The target is bacterial hydroxymyristoyl-ACP dehydratase.

Target sequence: MARVTVADNSPWFAGHFPGNPILPGIAQLHMVAGVVAFSRQESLYIHSLNRVKFKKLVRPGEPMQIHVATAGDDNRYSFRITQDNQDVCSGMMSLADKR

Starting nanobody, numbered sequentially along the chain: QVQLQESGGGLVQAGGSLRLSCAASGSNISIADIGWYRQAPGKLRELVAAIYRNGRTDYADSVKGRFTISRDNAKNTVYLQMNSLKAEDTAVYYCNAKYPNIFYTIEYWGQGTQVTVSS

Co-folded model of the target and the binder:
Amino acid sequence: MARVTVADNSPWFAGHFPGNPILPGIAQLHMVAGVVAFSRQESLYIHSLNRVKFKKLVRPGEPMQIHVATAGDDNRYSFRITQDNQDVCSGMMSLADKR
Amino acid sequence: QVQLQESGGGLVQAGGSLRLSCAASGSNISIADIGWYRQAPGKLRELVAAIYRNGRTDYADSVKGRFTISRDNAKNTVYLQMNSLKAEDTAVYYCNAKYPNIFYTIEYWGQGTQVTVSS
């Protein structure tokens, strides 16, 4: 489990939304992939997504807990993002090595 | 997996010294900002000392001159030397490692080590 906080000046807030910054769903999925890539010390990309659900909006500077577990093999993961013990996002993803 | 393991806590008399260690595995601390935090019963967790990737350090006012944070990249370990300990230093001490990039910061916490200073 890793704790992740988006930088205040992150490029992900551009255009989302003027005067009301919200972390886009795709950015959350990239953060999940980033945690796995960091833990494995590899460059990994999202290959596929399955059963992704978004339950709560996330704003700048709000920490999140990212939970990841392998789901059958090394390339597939179940994930869940929580904030204050509340579900934010969950689903499955497969990751691929760019090499 | 990234893991932080604290050690070196225990019971010590006021005026004594302890050296805390935070050994990292699964990640390289040379690219991390590392901090020691403490939490006493009924109080909020507070920053005690930090050492940044560039070598700069910060200390809480309550520990300046008594505590020293240092990093040994070859051992992948961060230390907190605690001298002239006082009763108010009694707390659980936590190691924290932050790995920032331009989008976000990934951080990890250790499980904590108890420091108890008796009078």

All structures and outcomes here come from a structural model, so they are plausible predictions that no experiment has checked.

The first mutant is G26M/N28S/A32V, and its predicted binding is stronger than that of the starting nanobody. Within CDR1, the backbone hydrogen bond to target Q41 passes from position 26 to S28, while M26 only grazes target F38 and Q41. V32 reaches target F38, which the smaller alanine did not, and binder I31 joins it as S27 shifts to target Q41. Better nonpolar cover of the ring may explain the gain. This mutant becomes the reference, the design on which further changes are made and against which they are judged.

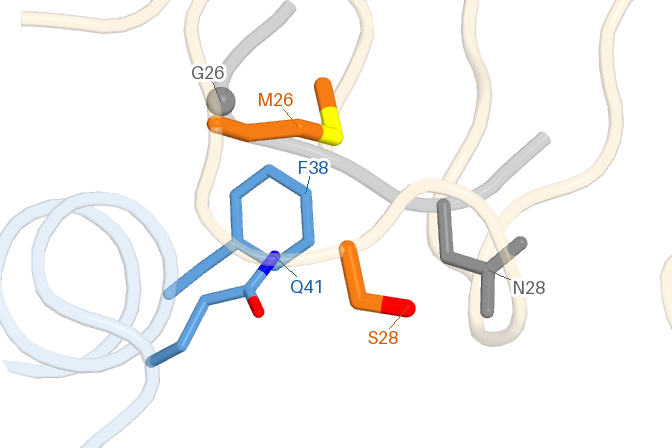
G26M and N28S beside target F38 and Q41, with old side chains in gray, new ones in orange and target residues in blue. Dashes in these pictures mark polar contacts in a single prediction; the text goes by what most predictions agree on, which may be fewer bonds.

S27G/F103V is predicted to bind far more weakly. In the reference, S27 rests against target Q41, while F103 in CDR3 makes a backbone hydrogen bond with target A7 and lies against P11 and W12. The mutant cannot be placed reliably on the target, so the cost of trimming either side chain is unknown, and the reference stays.

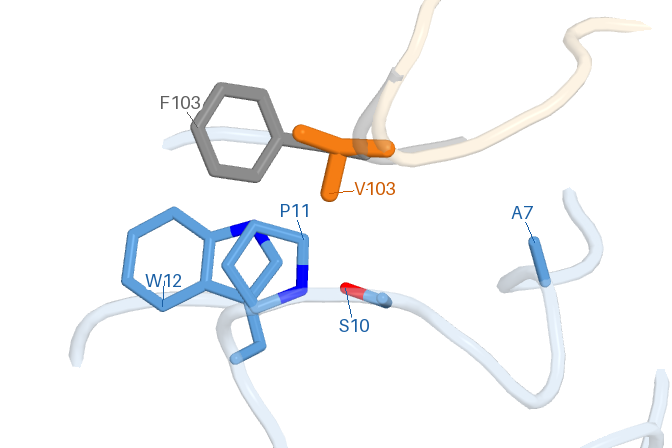
F103V with target A7, S10, P11 and W12.

S28P/I31Y/F103V/Y104Q is predicted to be severely damaging and is not kept. It alters CDR1 residues that meet target Q41 and F38, and removes both the F103 and Y104 rings, the latter from a nonpolar patch of target V4, W12 and M31. No dependable complex emerges to show which change matters.

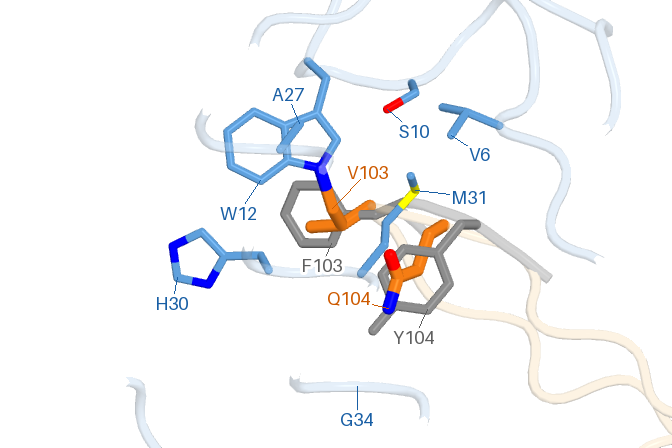
Y104Q and F103V near target V6, S10, W12 and M31.

With S27G/D58N/Y104E, predicted binding is much weaker, and the reference stands. D58 in CDR2 has no lasting contact to lose, whereas S27 touches target Q41 and Y104 covers target V4, W12 and M31. The mutant's binding mode is uncertain, and the three effects cannot be separated.

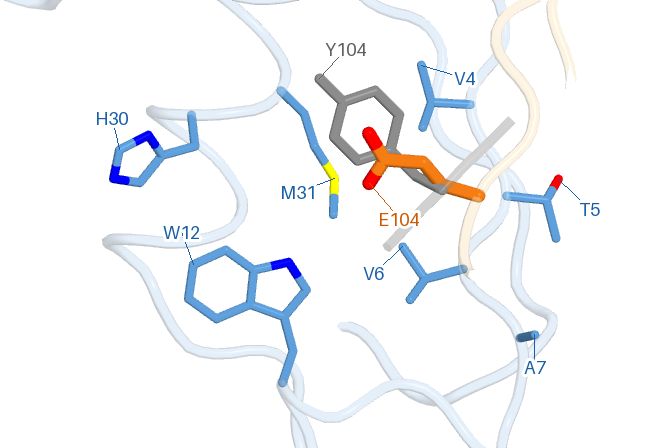
Y104E among target V4, V6, W12 and M31.

Y99L/Y108P is predicted to destabilize the complex greatly and is dropped. Both tyrosines lie against target F38, and Y108 also covers target M1 and A2. Proline removes that ring and might distort the neighboring E107, whose backbone pairs with target R3, though there is no reliable structure to confirm this.

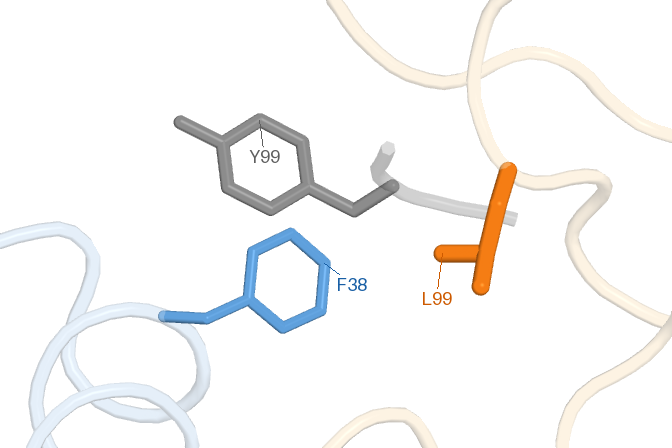
Y99L beside target F38, with the mutant overlaid on the reference pose.

Y99N/Y104E is predicted to bind more tightly and becomes the reference. N99 still touches target F38. E104 keeps the contact with target M31 and trades packing on V4 and W12 for V6, while binder F103 gains target N9 and S10. Binder V2 and I31 leave target F38, and the S27 backbone now bonds to target Q41. Neither tyrosine is essential here, and since Y104E also appeared in a much weaker mutant, its accompanying changes seem to matter.

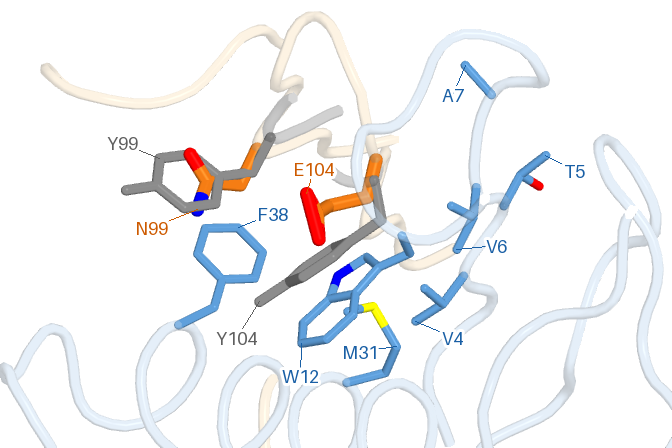
Y104E and Y99N with target V4, V6, W12, M31 and F38.

For I31E/V32W/Y108H, predicted binding is far weaker, so the reference is unchanged. Beforehand, I31 touches target Q41, and V32 and Y108 both meet target F38. Tryptophan may be too bulky for the valine's place, and histidine offers less nonpolar surface than tyrosine, but the model settles on no clear arrangement.

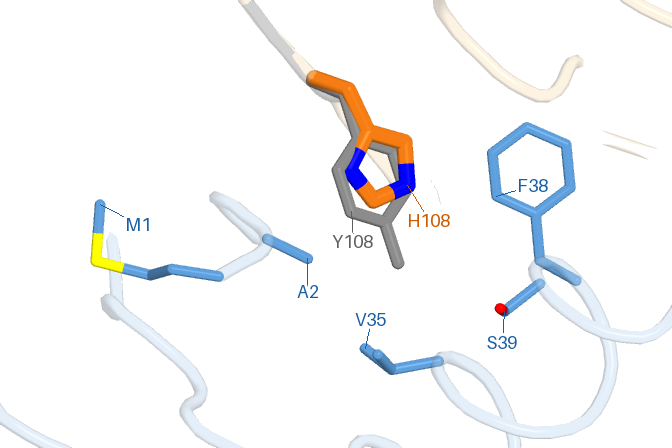
Y108H overlaid on the reference pose, near target M1, A2, V35, F38 and S39.

S27T/I31L/I106M is predicted to be highly damaging and is set aside. S27 and I31 contact target Q41 in the reference, and I106 sits among target V4, G34, V35 and F38, where a strand meets a helix. A longer, unbranched methionine may fit this site poorly, although the new contacts are unresolved and the CDR1 changes could contribute.

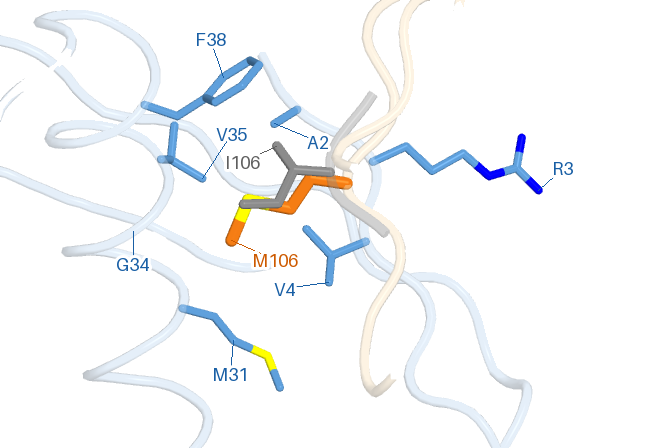
I106M among target V4, M31, G34, V35 and F38.

V32N/F103H/T105Q/E107W is predicted to bind much more weakly and is also discarded. T105 and E107 pair through their backbones with target T5 and R3, like an added strand. Losing threonine, which favors strands, might loosen that pairing, and V32N puts a polar group where valine met target F38. Without a trustworthy complex, both ideas remain conjecture.

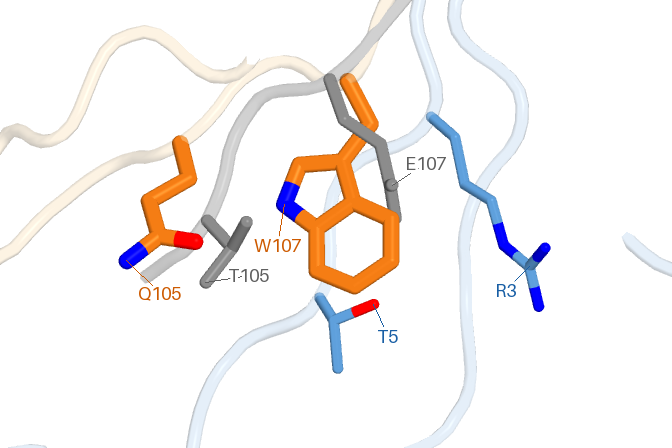
E107W and T105Q opposite target R3 and T5, overlaid on the reference pose.

I31N/F103V is predicted to stabilize the complex and is carried forward. V103 retains the backbone bond to target A7 and the packing on N9 and S10, giving up only P11. N31 hardly reaches target Q41, and binder S27 and S28 lose their bonds to it. Instead, M26 settles on target F38 and Q41, and S27 bonds to the backbone of target R40. Valine appears sufficient at 103 in this background, despite its presence in two much weaker mutants.

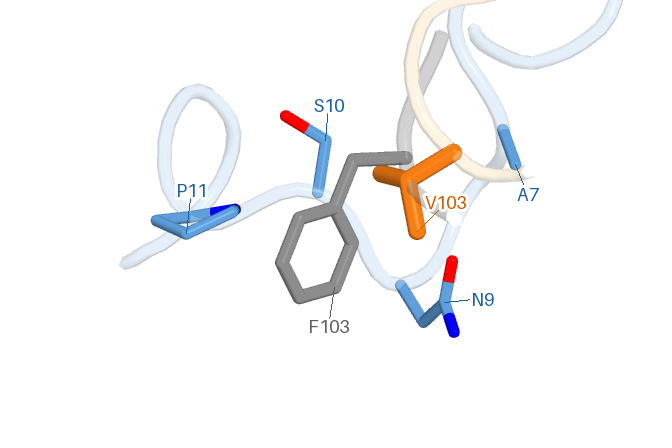
F103V beside target A7, N9, S10 and P11.

Predicted binding is much weaker for S27G/I34M, which is not adopted. Glycine removes the hydroxyl that bonds to the backbone of target R40, while binder I34 has no persistent target contact. The lost bond may matter if nothing replaces it, but the mutant's placement is too uncertain to tell.

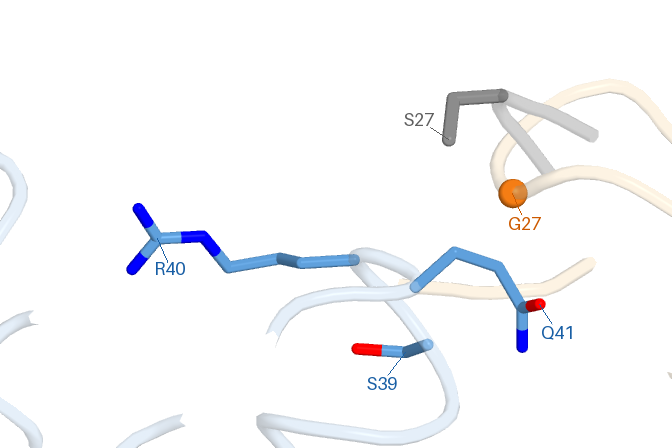
S27G near target S39, R40 and Q41, overlaid on the reference pose.

S27G/D33N/I34M/I102P is predicted to be advantageous and becomes the reference. G27 exchanges the serine's bond to target R40 for a backbone-to-backbone bond with target S39. Binder M26 moves from target Q41 to S39, and E104 gains a hydrogen bond to target S10. Only D33N and I102P distinguish this mutant from the previous one, so one or both account for the reversal. Their contacts do not explain it, since N33 makes no steady ones and P102 only brushes target A7. An effect on loop shape is possible.

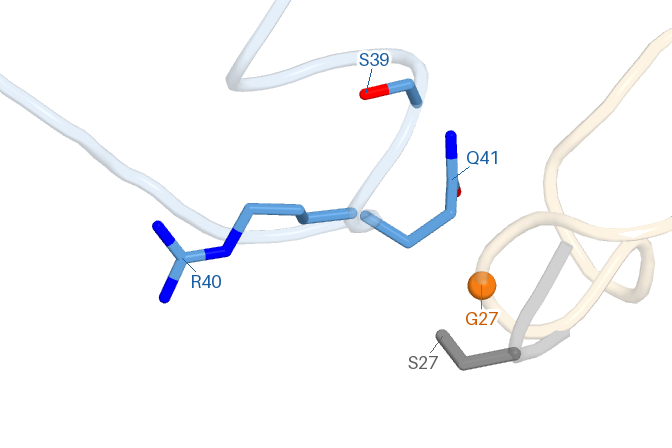
S27G with target S39, R40 and Q41.

G27P/V103P is predicted to bind more weakly and is not retained. P27 touches target Q41 but loses the backbone bond to S39, and P103 loses its hold on target A7, N9 and S10. The bond from E104 to target S10 goes too. Proline has no backbone NH and restricts the chain, which probably suits neither position.

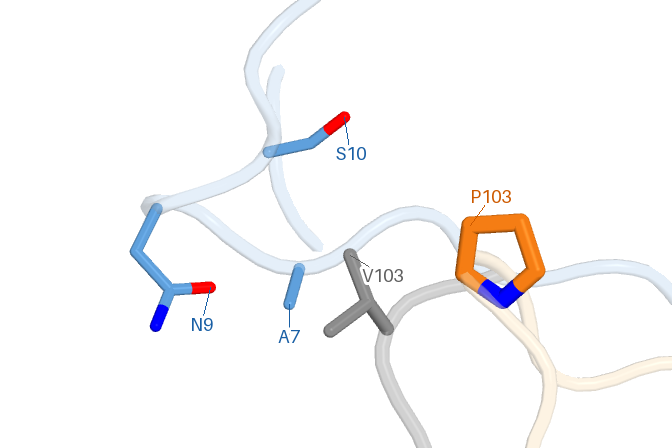
V103P beside target A7, N9 and S10.

G27R/V103G is predicted to destabilize the complex, leaving the reference in place. R27 makes hydrogen bonds with target R40 and Q41 and a salt bridge with E42, but gives up the backbone pairing with S39. G103 keeps its bond to target A7 without packing on N9 or S10, and E104 loses its bond to target S10. The new polar contacts apparently do not repay these losses.

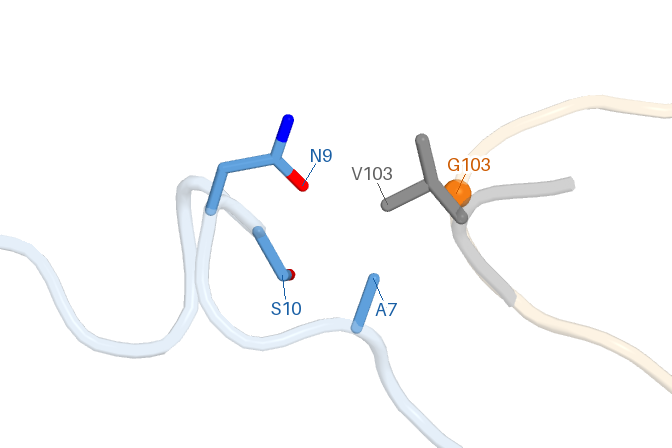
V103G beside target A7, N9 and S10.

With I106R/E107D, predicted binding is far weaker, and neither change is kept. Arginine brings a long, charged side chain to the nonpolar site around target V4 and V35, a likely mismatch. Aspartate shortens the side chain that lies along target R3. No credible complex is available to distinguish these effects.

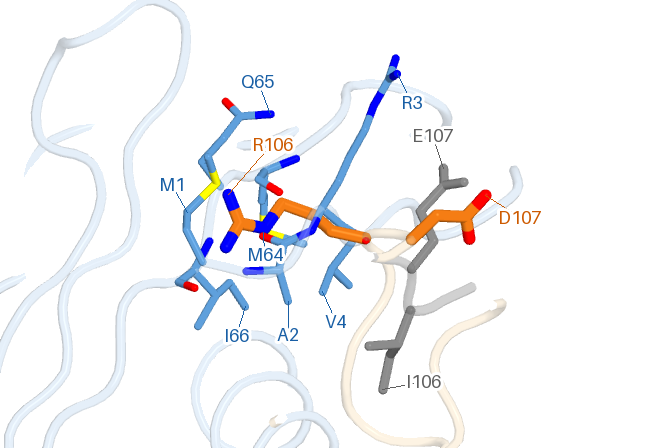
I106R and E107D overlaid on the reference pose, near target M1, A2, R3, V4 and I66.

I106V/Y108R is predicted to be very damaging and is likewise left behind. Valine offers one carbon fewer to the site between target V4 and F38, and arginine replaces the ring that covers target M1, A2 and F38. Poorer nonpolar packing is a reasonable guess, as the mutant has no well-defined position on the target.

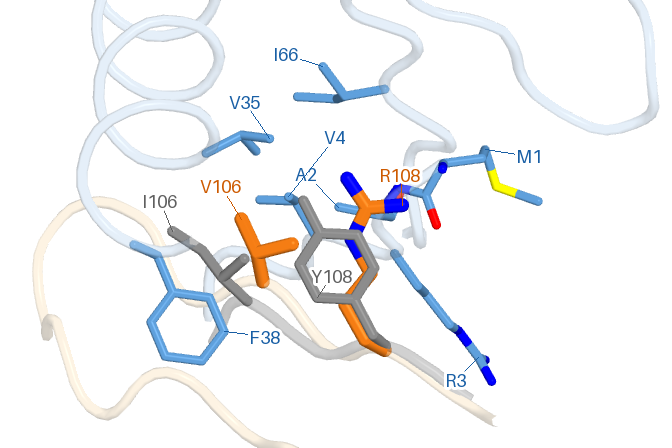
I106V and Y108R overlaid on the reference pose, with target M1, A2, V4, V35 and F38.

G27S/N99Y/V103F is predicted to bind far more weakly, so the reference holds. All three changes restore starting residues. Y99 still meets target F38 and F103 regains target P11, but S27 bonds to target Q41 in place of S39. Also lost are the contacts of M26 with target S39 and I106 with target G34, along with the bond from E104 to target S10. The original residues seem to fit poorly with the other accumulated changes.

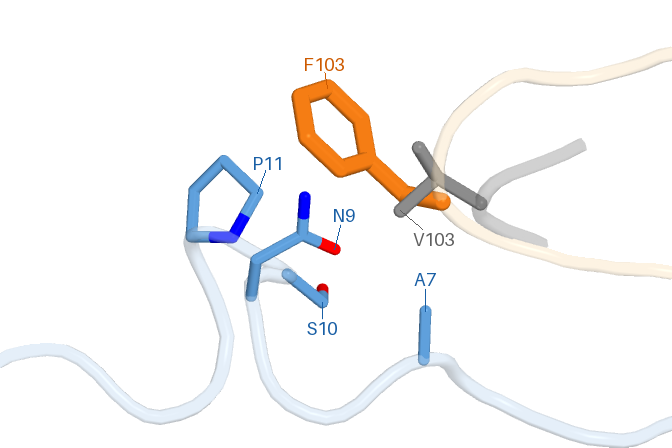
V103F with target A7, N9, S10 and P11.

The best design overall is the reference established by S27G/D33N/I34M/I102P, and its predicted binding is far stronger than at the start. In full, it carries G26M/S27G/N28S/I31N/A32V/D33N/I34M/Y99N/I102P/F103V/Y104E, and its interface is modelled with confidence.

Final sequence: QVQLQESGGGLVQAGGSLRLSCAASMGSISNVNMGWYRQAPGKLRELVAAIYRNGRTDYADSVKGRFTISRDNAKNTVYLQMNSLKAEDTAVYYCNAKNPNPVETIEYWGQGTQVTVSS

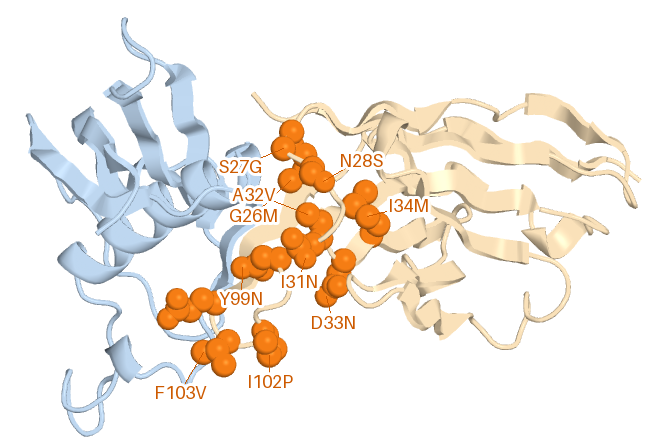
The final complex, with the target in pale blue, the binder in pale orange and side chains that differ from the start as orange spheres.

The predictions favor a CDR3 that pairs its backbone with the target's N-terminal segment, joining binder positions 103, 105 and 107 to target A7, T5 and R3. Valine supplies enough side chain at 103 to touch target N9 and S10, and glutamate at 104 hydrogen bonds to target S10 and W12 while resting on M31. The nonpolar center is best served by branched I106 and aromatic Y108, with binder M26, V32 and N99 completing the cover of target F38. At 27, glycine pairs with the backbone of target S39, though it is favored only in the mutant that also brings D33N and I102P.

The predictions argue against proline at 27 and 103, and against trading backbone pairing and packing for a peripheral salt bridge. Every mutant that replaces I106 or Y108 is predicted to bind far more weakly, even when the replacement is conservative. Because no change is tested alone, these preferences apply to combinations and may shift with the surrounding loops.